The target was a response regulator from Micromonosporaceae.

Target sequence: MALIMVVDDDVDVRDLIELTLRTDGHDVLSANDAPEALTAMRENQPDLLVTDQMMPGMTGLELIRAMREDHTIAEIPVILLTGADKHRDLFSVDRWLEKPFSPARLRSHVQALLNRSASHRS

Starting minibinder: MSPPGQALYDVWWEAMRLGSHEERLALYRRNLDVFRAAEPELEALDRRRRRGPEAAPAMSGDDVALLFMYDQYRRLQ

Computed backbone of the complex, before any changes:
Amino acid sequence: MALIMVVDDDVDVRDLIELTLRTDGHDVLSANDAPEALTAMRENQPDLLVTDQMMPGMTGLELIRAMREDHTIAEIPVILLTGADKHRDLFSVDRWLEKPFSPARLRSHVQALLNRSASHRS
Amino acid sequence: MSPPGQALYDVWWEAMRLGSHEERLALYRRNLDVFRAAEPELEALDRRRRRGPEAAPAMSGDDVALLFMYDQYRRLQ
């Protein structure tokens, strides 16, 4: 069980992600843009971020860069939701997930990142 | 997922490429036959969910997708 931040400007996609994660017993914070997400992450210190790449204003990669500059949230692992095109700067992302995606694939990425916790495995 | 279930999930993702709620609703309405074809599987899964936590604890990713689609379909009724 973890606290997961979900950022997507599309409420329908966000609802699918929330159902997927809550079904596994996780708590979910939601935001519809990157500034809202940064505020929520600073206040709540989630264990993992799932963010869309293509958002109005600030993109998912720009959100990740802003996170990494803030030492209180810099180490939160990230899953980036992308369209068909891969971005050149994928090295800054722990995992990525192409749309359309299955809930099974999302669960697998979440479990993999949570299992990397220093308290459980080397 | 069954072929009808997969077809429904594909329609939903097609709708996510549309920018407006109205466009998405129009697409769903043009594809009601796809929803109806999947309905027996959706209803069976919903009945299984409603039996309680012991009947539902091992929900697969396909189960999650189908239940999400069932909830979307009921909003159209």
């Amino acid at each position: 069980m973890a606290l997961i931040m979900v950022v997507d400007d599309d409420v329908d996609v966000r609802d699918l992600i929330e159902l997927t994660l809550r079904t596994d017993g996780h708590d979910v914070l939601s935001a519809n843009d990157a500034p809202e997400a940064l505020t929520a992450m600073r206040e709540n210190q989630p264990d993992l971020l799932v963010t869309d790449q293509m958002m109005p204003g600030m993109t998912g990669l720009e959100l990740i860069r802003a996170m990494r500059e803030d030492h209180t949230i810099a180490e939160i692992p990230v899953i980036l939701l992308t369209g068909a095109d891969k971005h050149r700067d994928l090295f800054s992302v722990d995992r990525w997930l192409e749309k359309p995606f299955s809930p099974a694939r999302l669960r697998s990425h979440v479990q993999a990142l949570l299992n990397r916790s220093a308290s459980h495995r080397s | 997922m069954s072929p009808p279930g997969q077809a429904l999930y594909d329609v939903w993702w097609e709708a996510m490429r549309l920018g407006s709620h109205e466009e998405r609703l129009a697409l769903y309405r043009r594809n009601l036959d796809v929803f109806r074809a999947a309905e027996p599987e959706l209803e069976a899964l919903d009945r299984r969910r409603r039996r309680g936590p012991e009947a539902a604890p091992a929900m697969s990713g396909d189960d999650v997708a189908l239940l999400f689609m069932y909830d979307q379909y009921r909003r159209l009724q």

Every structure and binding effect described here was computed, not measured.

The first variant changed the binder's R to A at position 51, P to R at position 57 and D to F at position 71, and predicted affinity decreased as a result. None of the original residues had a steady contact with the target, and the variant could not be placed with confidence, so the contacts did not explain the loss. The starting design remained the reference, the best design so far and the one on which the next variant was built.

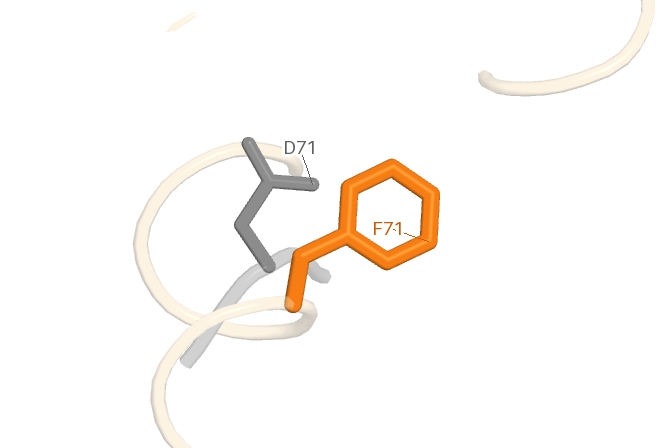
D to F at position 71, overlaid on the reference pose, with the old side chain gray and the new one orange; target residues, blue elsewhere, were too distant to draw. These views use one predicted model apiece and draw its polar contacts as dashes; the text counts only contacts that most of the models share.

After M to Y at position 16 and M to D at position 59, predicted binding was far worse than that of the reference. M16 had packed against target D12 and V13, and the backbone of M59 had hydrogen-bonded to target R107. No reliable pose emerged. An aspartate near that arginine might look attractive, but the original bond had not required a charged side chain.

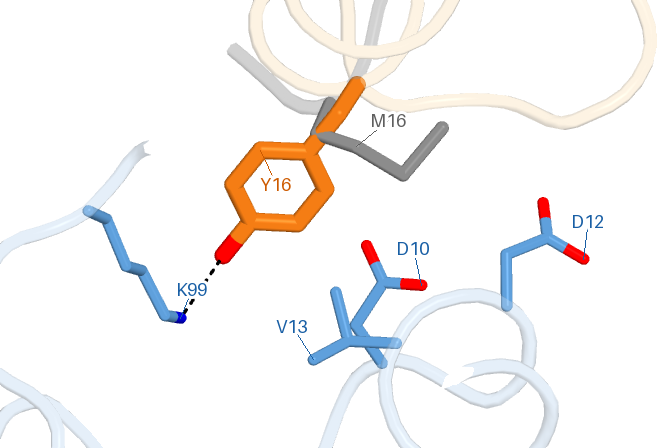
M to Y at position 16, with target D10, D12, V13 and K99.

With R to A at position 24 and A to G at position 65, the modelled interaction was strongly disfavoured. R24 had formed salt bridges with target D10 and D12, while A65 had rested on target P103. The new arrangement was uncertain, but alanine cannot pair with a carboxylate, and glycine may have both reduced the packing and loosened helix 3.

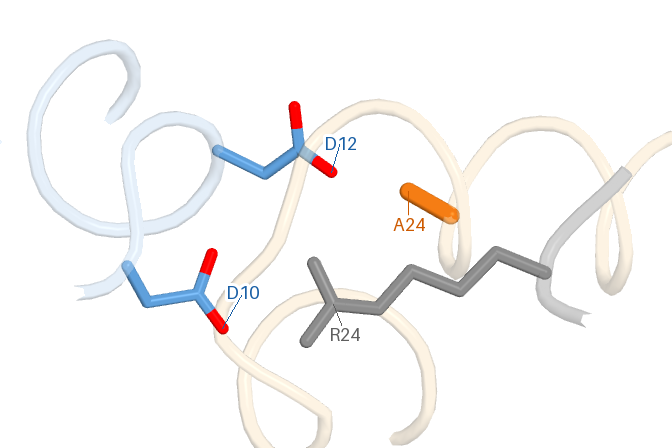
R to A at position 24, overlaid on the reference pose beside target D10 and D12.

The variant with R to K at position 24, A to E at position 65 and F to L at position 68 performed far worse than the reference in the prediction. F68 had lain against target D15, L16 and L19. Lysine kept the charge at position 24, but the ring at 68 was gone and a carboxylate replaced the methyl group facing target P103. With no dependable pose, any of the three could have been responsible.

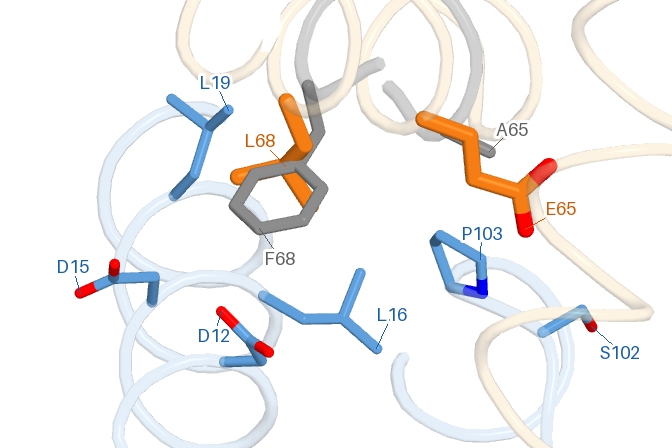
F to L at position 68 and A to E at position 65, with target D15, L16, L19 and P103.

As a result of W to V at position 12 and F to L at position 68, predicted affinity fell sharply. The binder's W12 had covered target D12, V13 and L16, sharing that leucine with F68. The variant found no convincing placement. Both replacements were still hydrophobic, which suggested that size or aromatic shape mattered at one or both sites.

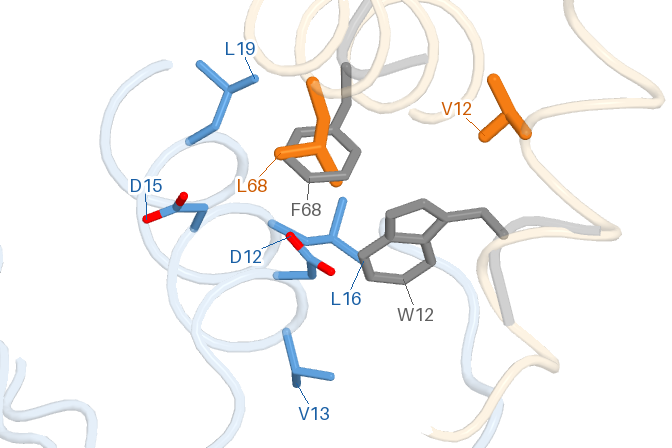
W to V at position 12 and F to L at position 68, with target D12, V13, D15, L16 and L19.

Computed binding after W to Y at position 13, G to W at position 61 and F to M at position 68 was worse than that of the reference. W13 had packed against target V13, K99, P100 and F101, whereas G61 had only grazed target P103, A104 and R107. The new contacts could not be trusted, though the smaller ring at 13 and the missing ring at 68 plausibly covered less surface.

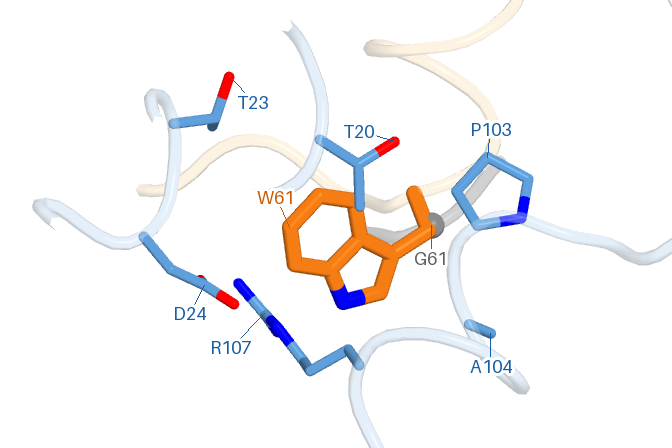
G to W at position 61, with target T20, T23, P103, A104 and R107.

Under R to Q at position 24, V to A at position 64 and F to M at position 68, the interaction was predicted to be heavily disfavoured. V64 had sat among target L19, T20, T23 and P103, a patch that alanine would probably fill less well. The charge facing target D10 and D12 and the ring at 68 went at the same time, and the pose was left unresolved.

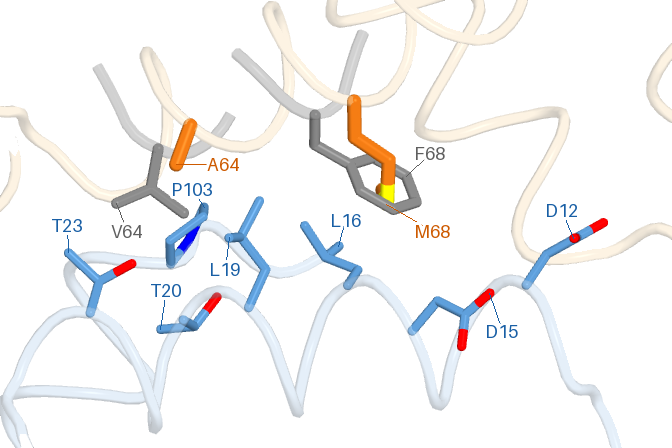
V to A at position 64 and F to M at position 68, overlaid on the reference pose near target L16, L19, T20, T23 and P103.

Against the target, the variant carrying R to K at position 24, G to I at position 61 and F to R at position 68 was predicted to perform far worse than the reference. It had no well-defined binding mode. One likely cost was putting a charge where F68 had covered target L16 and L19, even with target D15 nearby as a possible partner.

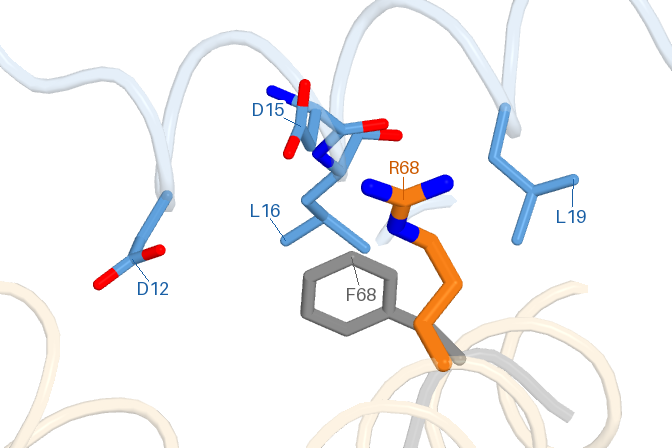
F to R at position 68, overlaid on the reference pose with target D12, D15, L16 and L19.

Following M to F at position 16, R to M at position 24 and G to F at position 61, computed affinity dropped steeply. Methionine could not replace the salt bridges from R24 to target D10 and D12, and the added rings may have crowded the interface near target V13 and P103. The model gave no firm placement against which to check this.

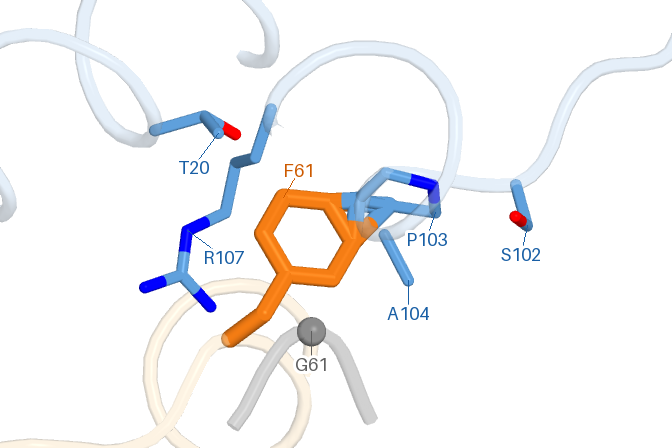
G to F at position 61, with target T20, S102, P103, A104 and R107.

With Y to W at position 9 and R to Y at position 24, expected binding was weaker than that of the reference. Y9 had touched target L16 and hydrogen-bonded to the backbone of target F101. The variant, which could not be positioned reliably, lacked both that tyrosine's hydroxyl and the charge at 24, and either loss may have counted.

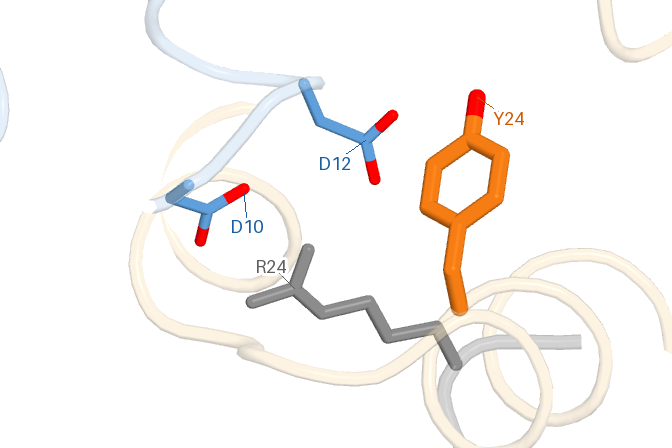
R to Y at position 24, overlaid on the reference pose beside target D10 and D12.

Mutating Y to R at position 9 and R to Q at position 24 strongly disfavoured the modelled interaction. A charged side chain replaced the ring beside target L16, and a neutral amide replaced the cation beside target D10 and D12. Both looked like poorer chemical matches, although the resulting geometry was uncertain.

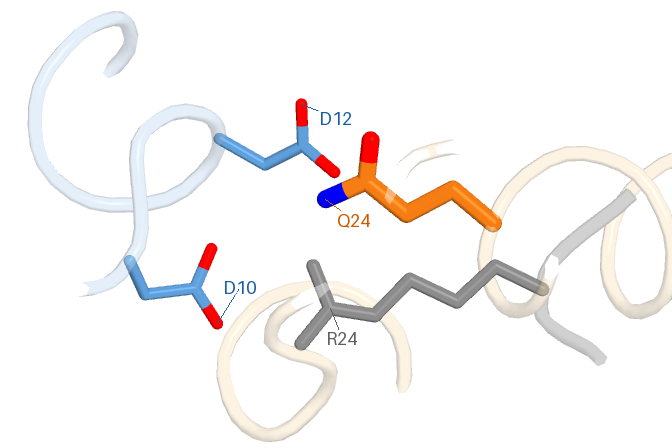
R to Q at position 24, overlaid on the reference pose beside target D10 and D12.

The variant with R to Y at position 24 and V to A at position 64 fared far worse than the reference in the calculation. It gave up the salt bridges and shortened the side chain lying between target L19 and P103, and no credible pose remained. Weakening two separate anchors together was the likely trouble.

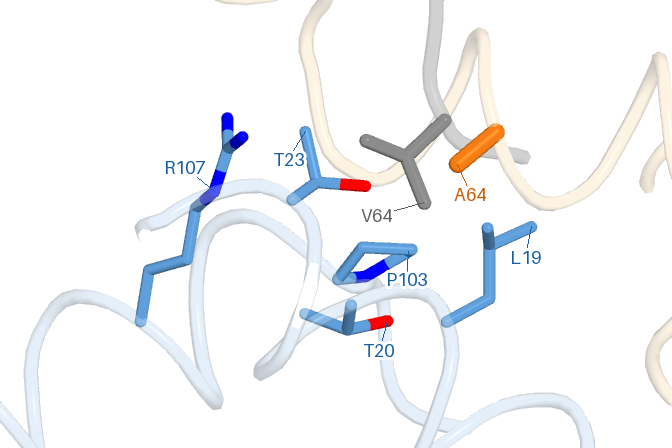
V to A at position 64, overlaid on the reference pose with target L19, T20, T23 and P103.

As a result of W to R at position 12, R to Y at position 24 and S to Q at position 60, predicted affinity decreased greatly. S60 had only brushed target R107, so the loss of the indole on target V13 and L16, or of the R24 salt bridges, seemed a likelier cause. Where the new side chains lay could not be established.

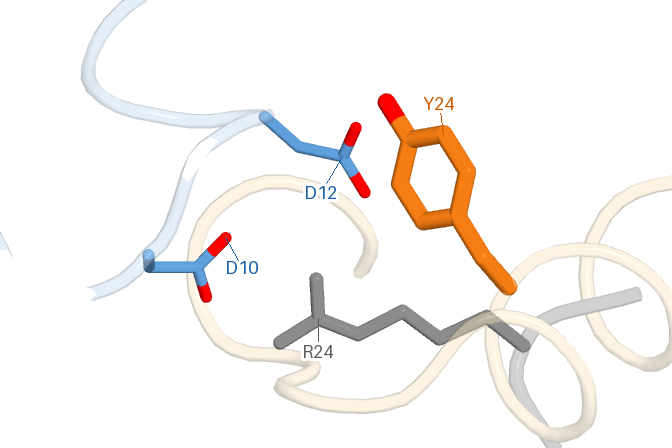
R to Y at position 24, superimposed on the reference pose with target D10 and D12.

After R to Y at position 49 and R to L at position 50, predicted binding was far better than that of the reference. Neither arginine in helix 2 had held a steady contact with the target. Y49 now packed against target L19 and T23, whose nonpolar surfaces suit a ring, while L50 still made no lasting contact. The pose also shifted. The binder's W12 left target D12 and V13 and reached P103, W13 gained target S102, and H21 hydrogen-bonded to target D12, while Y9 lost its bond to target F101. Y49 was the more obvious contributor, but the two mutations were never separated. Both were carried forward in the new reference.

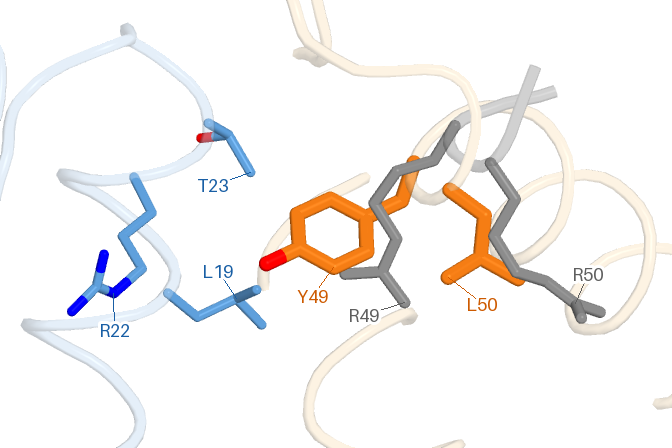
R to Y at position 49 and R to L at position 50, with the old binder overlaid on the new pose near target L19, R22 and T23.

With R to K at positions 17, 24 and 75, the computed interaction was disfavoured. Position 17 skimmed target P100 either way. K24 kept the salt bridge to target D12 but not the one to D10, and K75 lost the bridge that R75 had made to target D15. Elsewhere, P53 gained target G25, while W13 lost target S102 and F68 lost target D12. Since charge was conserved, arginine's longer reach and broad guanidinium group probably mattered. The reference was unchanged.

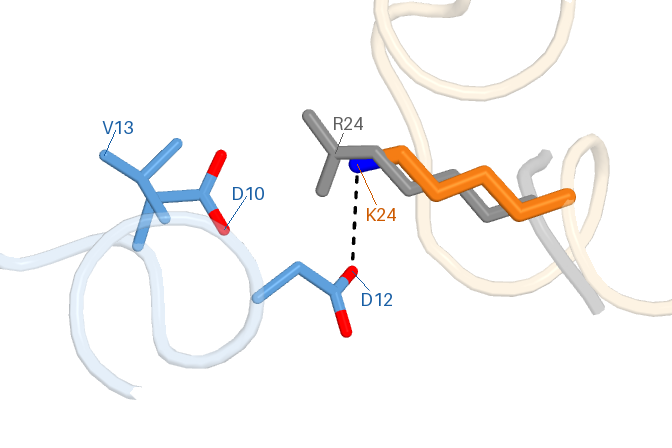
R to K at position 24, with target D10, D12 and V13.

The variant with W to N at position 13, H to N at position 21 and Q to Y at position 72 was predicted to perform far worse than the reference. W13 had lain along target P100, F101 and S102, H21 had packed against and hydrogen-bonded to target D12, and Q72 had scarcely reached that aspartate. No trustworthy pose was found, but asparagine seemed unlikely to cover the target loop as an indole had. These mutations were not kept.

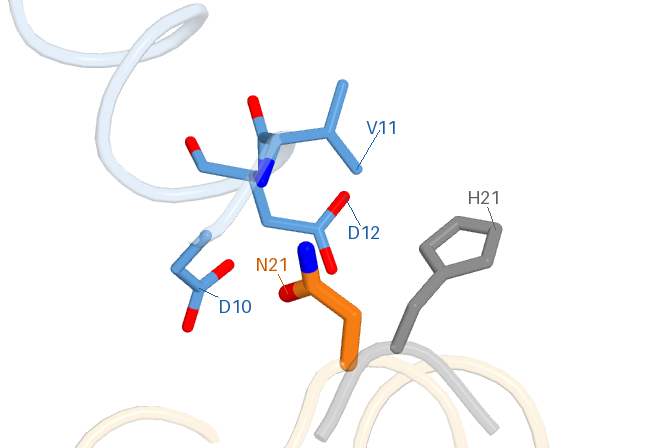
H to N at position 21, overlaid on the reference pose with target D10, V11 and D12.

As a result of W to F at position 12, A to R at position 56 and S to T at position 60, predicted affinity increased. F12 kept the packing on target L16 and P103, so a smaller ring apparently sufficed in this pose. R56 made glancing contact with target R22 and T23, where alanine had made no steady contact, and T60 brushed target R107 as serine had. These small differences did not clearly explain the gain. All three mutations were retained.

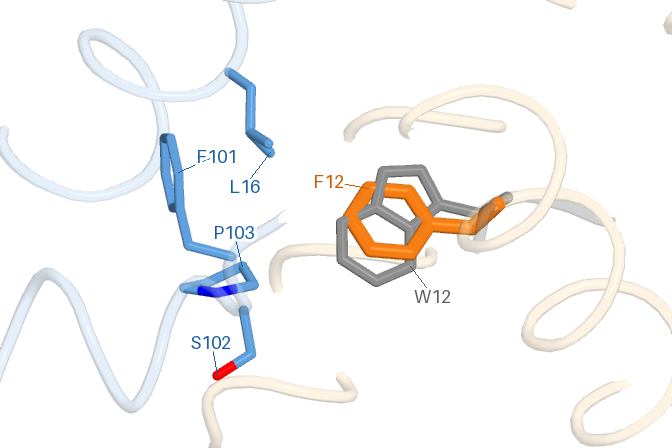
W to F at position 12, with target L16, F101, S102 and P103.

That variant was the best overall. It carried F12, Y49, L50, R56 and T60, had a confidently modelled interface, and was predicted to bind far better than the starting design.

Final sequence: MSPPGQALYDVFWEAMRLGSHEERLALYRRNLDVFRAAEPELEALDRRYLRGPEARPAMTGDDVALLFMYDQYRRLQ

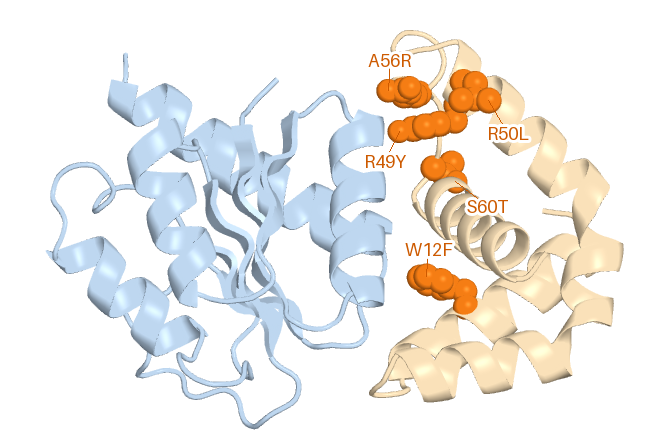
The final complex, with the target pale blue, the binder pale orange and the side chains that differ from the start as orange spheres.

Taken together, the predictions favoured a binder that covered the target's L16, L19, T23 and P103 with nonpolar side chains. That meant aromatic rings at binder positions 12 and 68 with M16 alongside on target L16, a valine at 64 between target L19 and P103, and a small alanine at 65. L67 and Y49 extended the cover over target L19, the tyrosine having arrived with L50 in the largest gain. The binder's W13 lay on the target loop at F101 and S102, and M59 packed on target T23 while its backbone bonded to target R107. At the target's acidic edge, the preferred partners were arginine at 24 for D10 and D12, arginine at 75 for D15, and histidine at 21 as a hydrogen-bond partner for D12.

The predictions went against variants that removed the rings at binder positions 12, 13 or 68, shrank V64, replaced A65, put bulky residues at 61 or rings at 16, or exchanged the salt-bridging arginines, even for lysine. Every variant combined mutations, so these were patterns rather than verdicts on single residues. What the models favoured was keeping the aromatic core and its flanking arginines while adding packing at the rim, beside target L19 and T23.